Minibinder substitutions against a Xanthomonas XVIPCD protein

The target is an X-Tfes XVIPCD domain-containing protein from Xanthomonas, possibly a single domain of it.

Target sequence: MPPRQGAVSPLQDPLHRQAEDAVRRLEQGLGRDYDANSARLAASSAHLAKEHGLSRIDHVVLSEKTKSVQQGENVFVIEGALSDPAHKMAHMKTNDAIAQPVEQSLAQLQALGETQRQQQSQQQEQQEQQREQSITPQHRMV

Starting binder sequence: MTRDERRILRAFMRAGRRYRRKYPGLPTRIILITLVLGLAREFAANGISPERSAELVRFFYRALKAEQ

The two are predicted to dock like this:
Amino acid sequence: MPPRQGAVSPLQDPLHRQAEDAVRRLEQGLGRDYDANSARLAASSAHLAKEHGLSRIDHVVLSEKTKSVQQGENVFVIEGALSDPAHKMAHMKTNDAIAQPVEQSLAQLQALGETQRQQQSQQQEQQEQQREQSITPQHRMV
Amino acid sequence: MTRDERRILRAFMRAGRRYRRKYPGLPTRIILITLVLGLAREFAANGISPERSAELVRFFYRALKAEQ
Repeated sequence: MPPRQGAVSPLQDPLHRQAEDAVRRLEQGLGRDYDANSARLAASSAHLAKEHGLSRIDHVVLSEKTKSVQQGENVFVIEGALSDPAHKMAHMKTNDAIAQPVEQSLAQLQALGETQRQQQSQQQEQQEQQREQSITPQHRMV
Repeated sequence: MTRDERRILRAFMRAGRRYRRKYPGLPTRIILITLVLGLAREFAANGISPERSAELVRFFYRALKAEQ
């Protein structure tokens, strides 16, 4: 058992690990095994969460049947306690979540994370430059 | 019921309808627990005692049973 595989685990996006844990609990509650569709759902849920500005995934639940919605038609990705009025949620069609291969969802998740870090770095550089520009050039020449 | 109590309860019902529209098919238990806790926060914020809050819930429970 090489230690390097454990080292690759720290590179996993926390949202993906949290989504895997939440989907495993969902499947256990439904009496179902964690399978390929479960893995696709977890990866899609992590991307959806980051896309909608969630900072963590605490629960993944499926829709209940209504007049306009079928049982399990929608999946909800939830940050916060189920009972917390301040919880944040995003949702998508379950069929869309399981239609996309895990690798594609993880690539989208990674790309979105890199874009967000690049935007944060550019904002910090602009704020730093603005502070430096408030100092007159004559003061700096000496 | 006071005017503040009636206002709070009406807002609670409206919030429930909005929540169902925004999250199609979200399990009813999640909706109800979330809204009830939010209702309790509004009661507390408006100085409505826990005892009065329980009385209001009991009143509506009885009214709903009478409609069945």

Every structure and binding outcome here is a computer prediction, and none is measured.

Step 1 makes Gly25Pro in the starting binder, which serves as the first template. The substitution is predicted to diminish binding sharply. Gly25 lies in the loop between the binder's first two helices, where its backbone hydrogen-bonds to the backbone of target Glu64. With proline there, no reliable binding pose emerges. Glycine can bend in ways other residues cannot, and the loop may need that freedom.

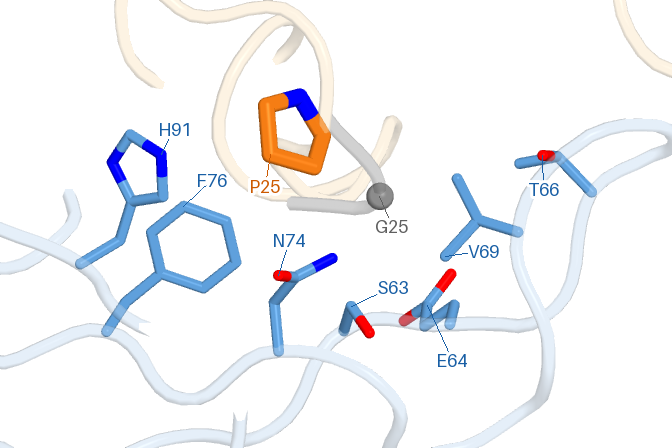
Gly25Pro near target Ser63, Glu64 and Asn74, with the old side chain in gray, the new one in orange and target residues in blue. Here and below, any dashes link polar atoms that lie close in one sampled model; some don't hold up in repeat predictions, and the text doesn't count them.

Step 2, Gln68Asn, leaves predicted binding about the same. Neither amide holds a lasting contact with the target from this position at the binder's C-terminus, so the template stays.

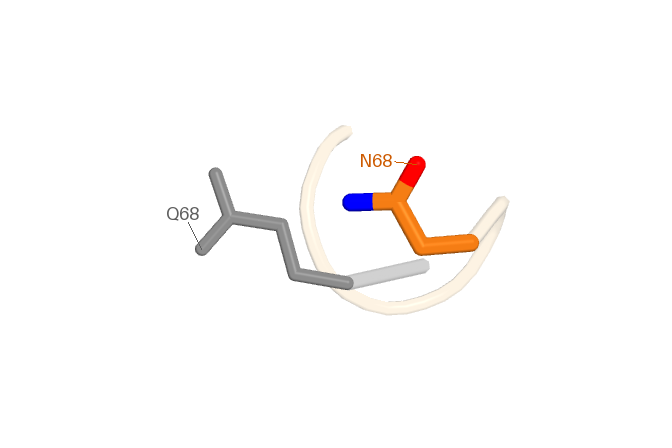
Gln68Asn, with no target residue near enough to draw.

In step 3, Ser53Ala is expected neither to help nor to hurt. Both side chains sit in the binder's third helix without engaging the target, and the hydroxyl appears dispensable.

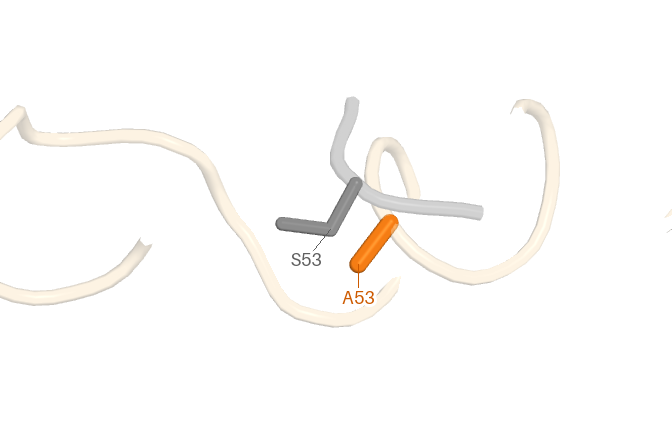
Ser53Ala, with no target residue within drawing range.

Step 4 tries Leu37Trp, with little effect on predicted binding. In the binder's second helix, Leu37 rests against target Ser83, whereas tryptophan rests against Pro85. The larger ring seems only to trade one contact for another, and it is not kept.

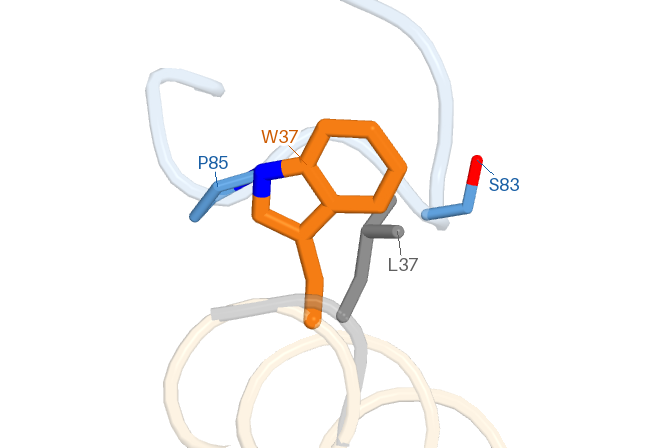
Leu37Trp beside target Ser83 and Pro85.

Ala45Glu, in step 5, makes no appreciable difference to predicted binding. The new negative charge, farther along the second helix, finds no regular partner on the target, and the alanine has none either.

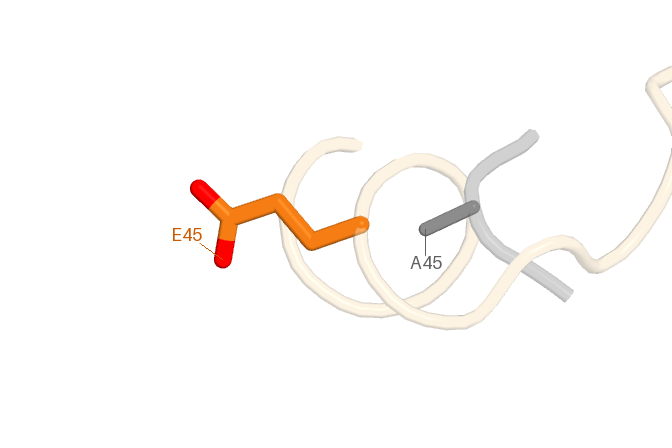
Ala45Glu, with no target residue close enough to show.

Step 6 introduces Gly25Arg, which is expected to hurt binding badly. The glycine's backbone bond to target Glu64 again gives way to a complex that cannot be placed with confidence. Arginine keeps the backbone NH that proline lacks, so the shared problem is more likely crowding or the loss of glycine's flexibility.

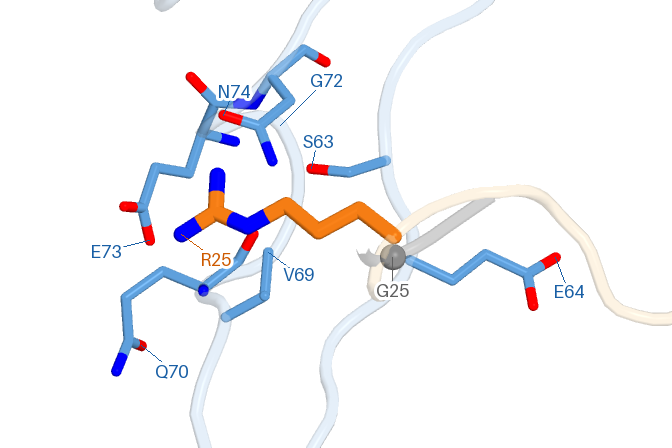
Gly25Arg laid onto the earlier design's pose, near target Ser63, Glu64, Val69 and Asn74.

Step 7 combines Lys22Thr + Ile30Phe + Gly38Phe, and predicted binding holds roughly level. Binder Ile30 nestles against target Val61 and Leu82. Phenylalanine keeps those partners, reaches His59 and Ile78 as well, and makes a backbone hydrogen bond to His87. Thr22 grazes target His91 just as lysine does, while Phe38 loses the glycine's faint touch on Pro85. The added contacts bring no net gain, although the substitutions could mask one another. None is carried forward.

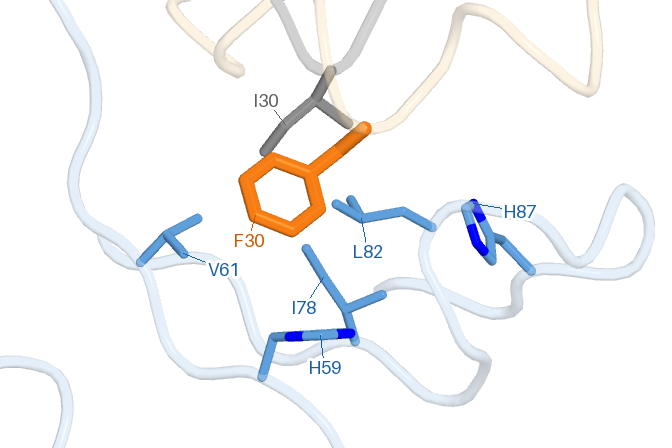
Ile30Phe among target His59, Val61, Ile78, Leu82 and His87.

In step 8, Gly25Ser + Pro27Leu + Thr34Val is predicted to diminish binding. The binder adopts a different pose, in which Ser25 lacks the backbone bond to target Glu64 and Leu27 lacks the proline's packing against Val61 and Glu64. Binder Thr34 normally hydrogen-bonds to the backbone of target Leu82 and lies against Pro85 and His87. Valine, which has no hydroxyl, instead meets Phe76, Ile78 and Met89. The loss fits the earlier sensitivity of Gly25 but cannot be assigned to any single substitution.

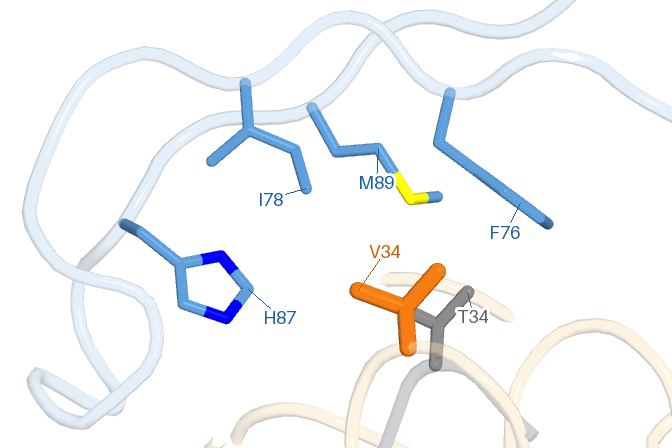
Thr34Val with target Phe76, Ile78, His87 and Met89, the old binder laid onto the new pose.

Step 9, Pro24Ser, is expected to hurt binding. Binder Pro24 makes a backbone hydrogen bond to target Asn74, and the serine variant has no dependable pose. Serine could offer the same backbone carbonyl, which suggests that the proline ring matters by holding the loop in shape.

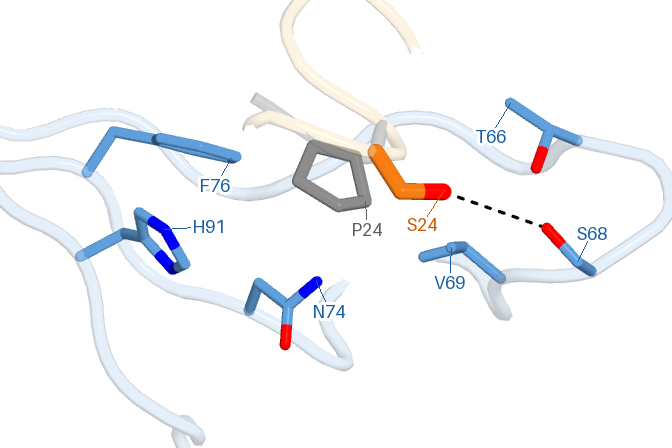
Pro24Ser near target Thr66, Val69, Asn74, Phe76 and His91.

With Arg41Gln in step 10, predicted binding hardly moves. Either side chain only brushes target Pro85 from the binder's second helix, so the positive charge seems to contribute little. The template is still the starting design.

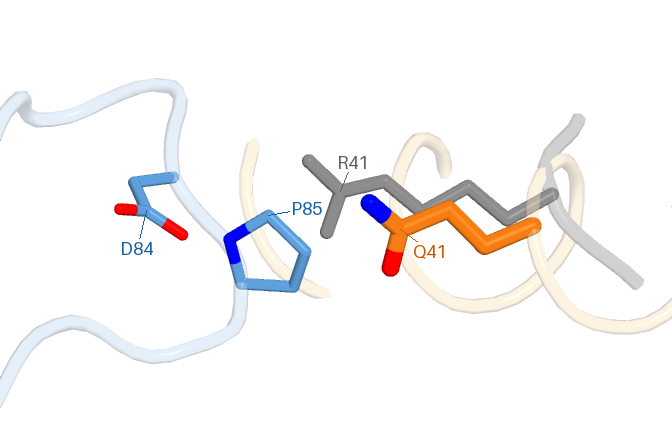
Arg41Gln beside target Asp84 and Pro85.

Step 11 makes Leu37Asn, which is predicted to boost binding greatly. The leucine's packing against target Ser83 dwindles to a light touch, and elsewhere binder Gln68 gains a hydrogen bond to target Glu64. A small polar residue may suit the exposed loop around Ser83 better than either leucine or tryptophan, but the local contacts do not account for so large a gain. This variant becomes the template.

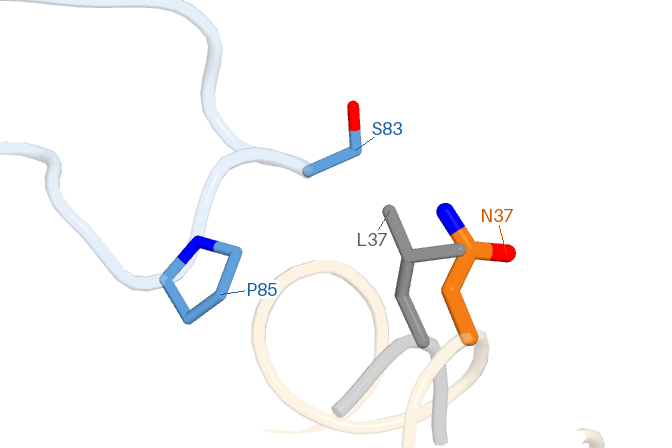
Leu37Asn beside target Ser83 and Pro85.

Pro27Tyr follows in step 12 and is expected to hurt binding severely. Tyrosine lies against target Glu64 as the proline does, but binder Ile30 loses its packing on target Val61, and binder Gln68 loses its bond to Glu64. Replacing a compact, rigid residue just before the second helix probably disturbs how the neighboring parts sit on the target.

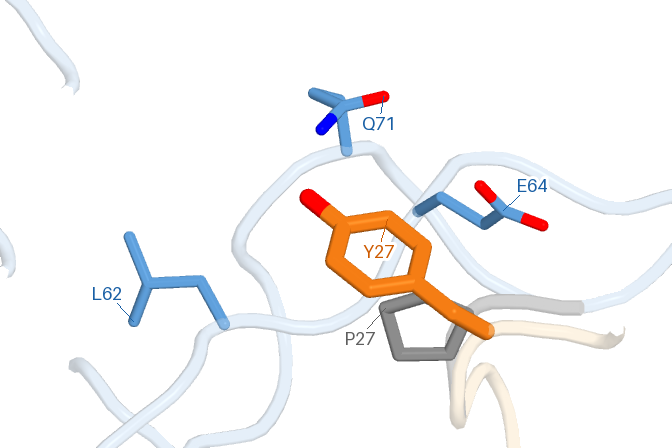
Pro27Tyr near target Leu62, Glu64 and Gln71.

In step 13, predicted binding is diminished by Ile33Val. In the template, binder Ile33 reaches from the second helix to target Leu82 and Ser83, while valine retains only Ser83. Being one carbon shorter, it apparently falls short of a useful hydrophobic contact.

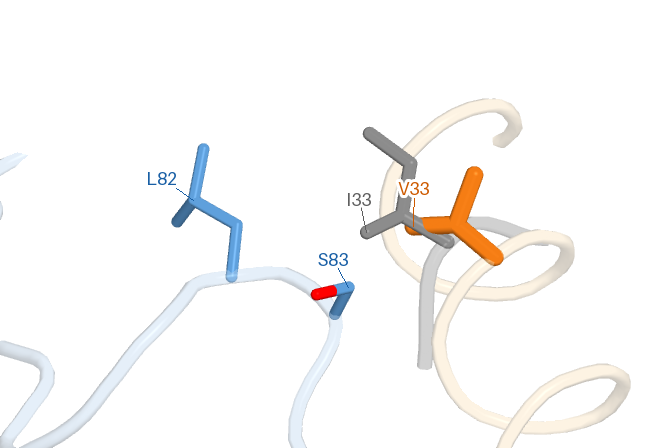
Ile33Val against target Leu82 and Ser83.

Step 14 tests Thr34Asn, and it is expected to hurt. Asparagine preserves the threonine's hydrogen bond to the target's Leu82 backbone and its packing against His87, and adds a hydrogen bond to His87. Binder Tyr23 also gains contact with target His91. However, binder Tyr19 leaves target Met89, and binder Gln68 no longer bonds to Glu64. The longer side chain may win its new bond at the cost of the wider fit, and threonine stays.

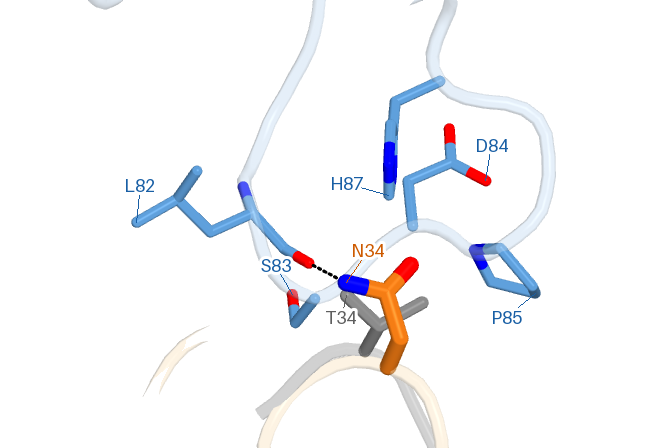
Thr34Asn near target Leu82, Pro85 and His87.

Step 15 brings Lys22Arg + Ala40Lys + Gln68Asn, together predicted to boost binding. Where binder Lys22 only grazes target His91, Arg22 forms a backbone hydrogen bond with it, and neighboring Tyr23 now packs against that histidine too. Position 40 remains out of regular contact with the target. Binder Asn68 keeps the glutamine's hydrogen bond to target Glu64 and its packing against Thr66. Closer engagement of His91 is a plausible explanation, but no substitution is tested alone on this template. All three pass into the new template.

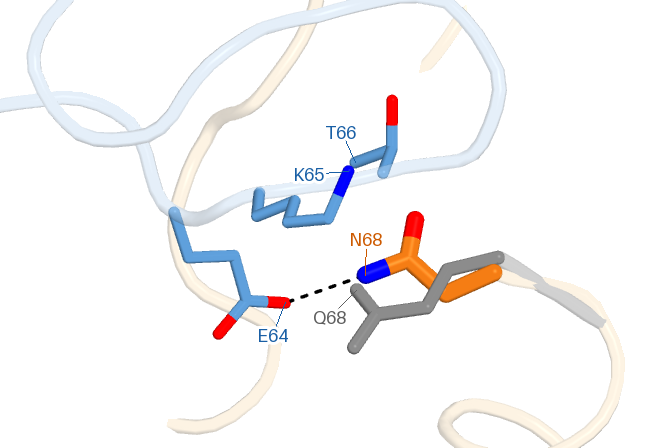
Gln68Asn beside target Glu64, Lys65 and Thr66.

Step 16, Tyr19Thr, leaves predicted binding essentially unchanged. Tyr19 extends from the binder's first helix to target Met89, and the shorter threonine makes no lasting contact. That packing seems expendable, perhaps because binder Tyr23 and Leu26 also cover Met89. The template keeps its tyrosine.

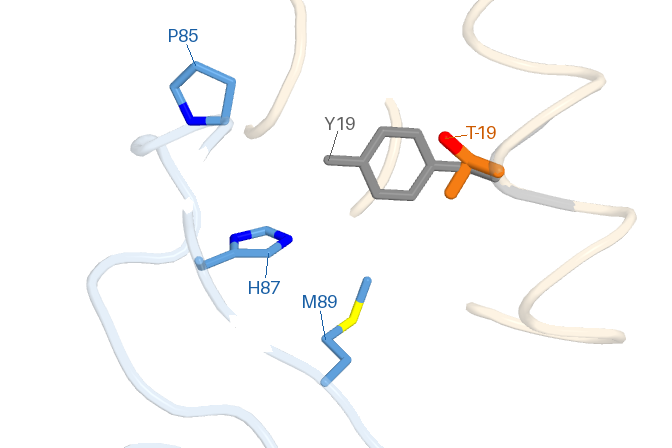
Tyr19Thr near target Pro85, His87 and Met89.

The best design overall is the template from step 15, carrying Lys22Arg + Leu37Asn + Ala40Lys + Gln68Asn. It has a confidently modelled interface and is predicted to bind far better than the starting binder.

Final binder sequence: MTRDERRILRAFMRAGRRYRRRYPGLPTRIILITLVNGLKREFAANGISPERSAELVRFFYRALKAEN

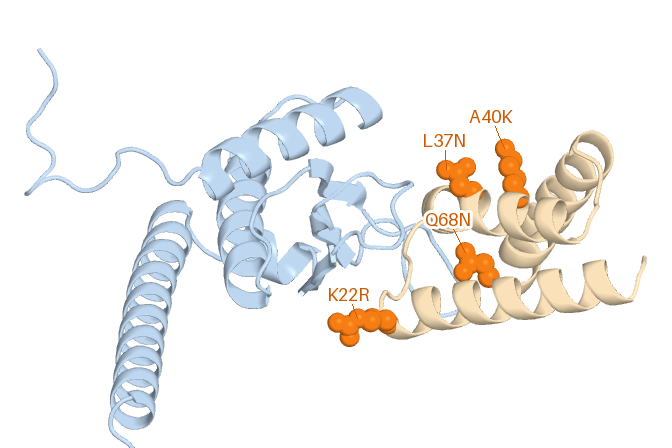
The whole final complex, with the target in pale blue, the binder in pale orange and side chains that differ from the start as orange spheres.

Against this target, the predictions favor a binder that keeps its loop precisely shaped. Binder Pro24 and Gly25 present backbone hydrogen bonds to target Asn74 and Glu64, and Pro27 appears to position the following helix, where Thr28 also bonds to Glu64. Binder Tyr23 and Leu26 supply aromatic and aliphatic cover for target Phe76 and Met89, although neither is varied here.

Along the binder's second helix, the predictions favor a hydrophobic residue at 30 for target Val61 and Leu82, the full reach of isoleucine at 33, and a compact hydrogen-bonding threonine at 34 for the Leu82 backbone. At 37, small polar asparagine is preferred to leucine or tryptophan. Binder Arg22 at target His91 and an amide at binder position 68 for target Glu64 belong to the favored combination, with their separate contributions unresolved.

The changes to avoid, by these predictions, are replacing the loop's glycine or prolines, shortening Ile33 and exchanging Thr34 for asparagine. Binder positions 19, 41, 45 and 53 tolerate the substitutions tried, and extra contacts alone do not ensure better predicted binding.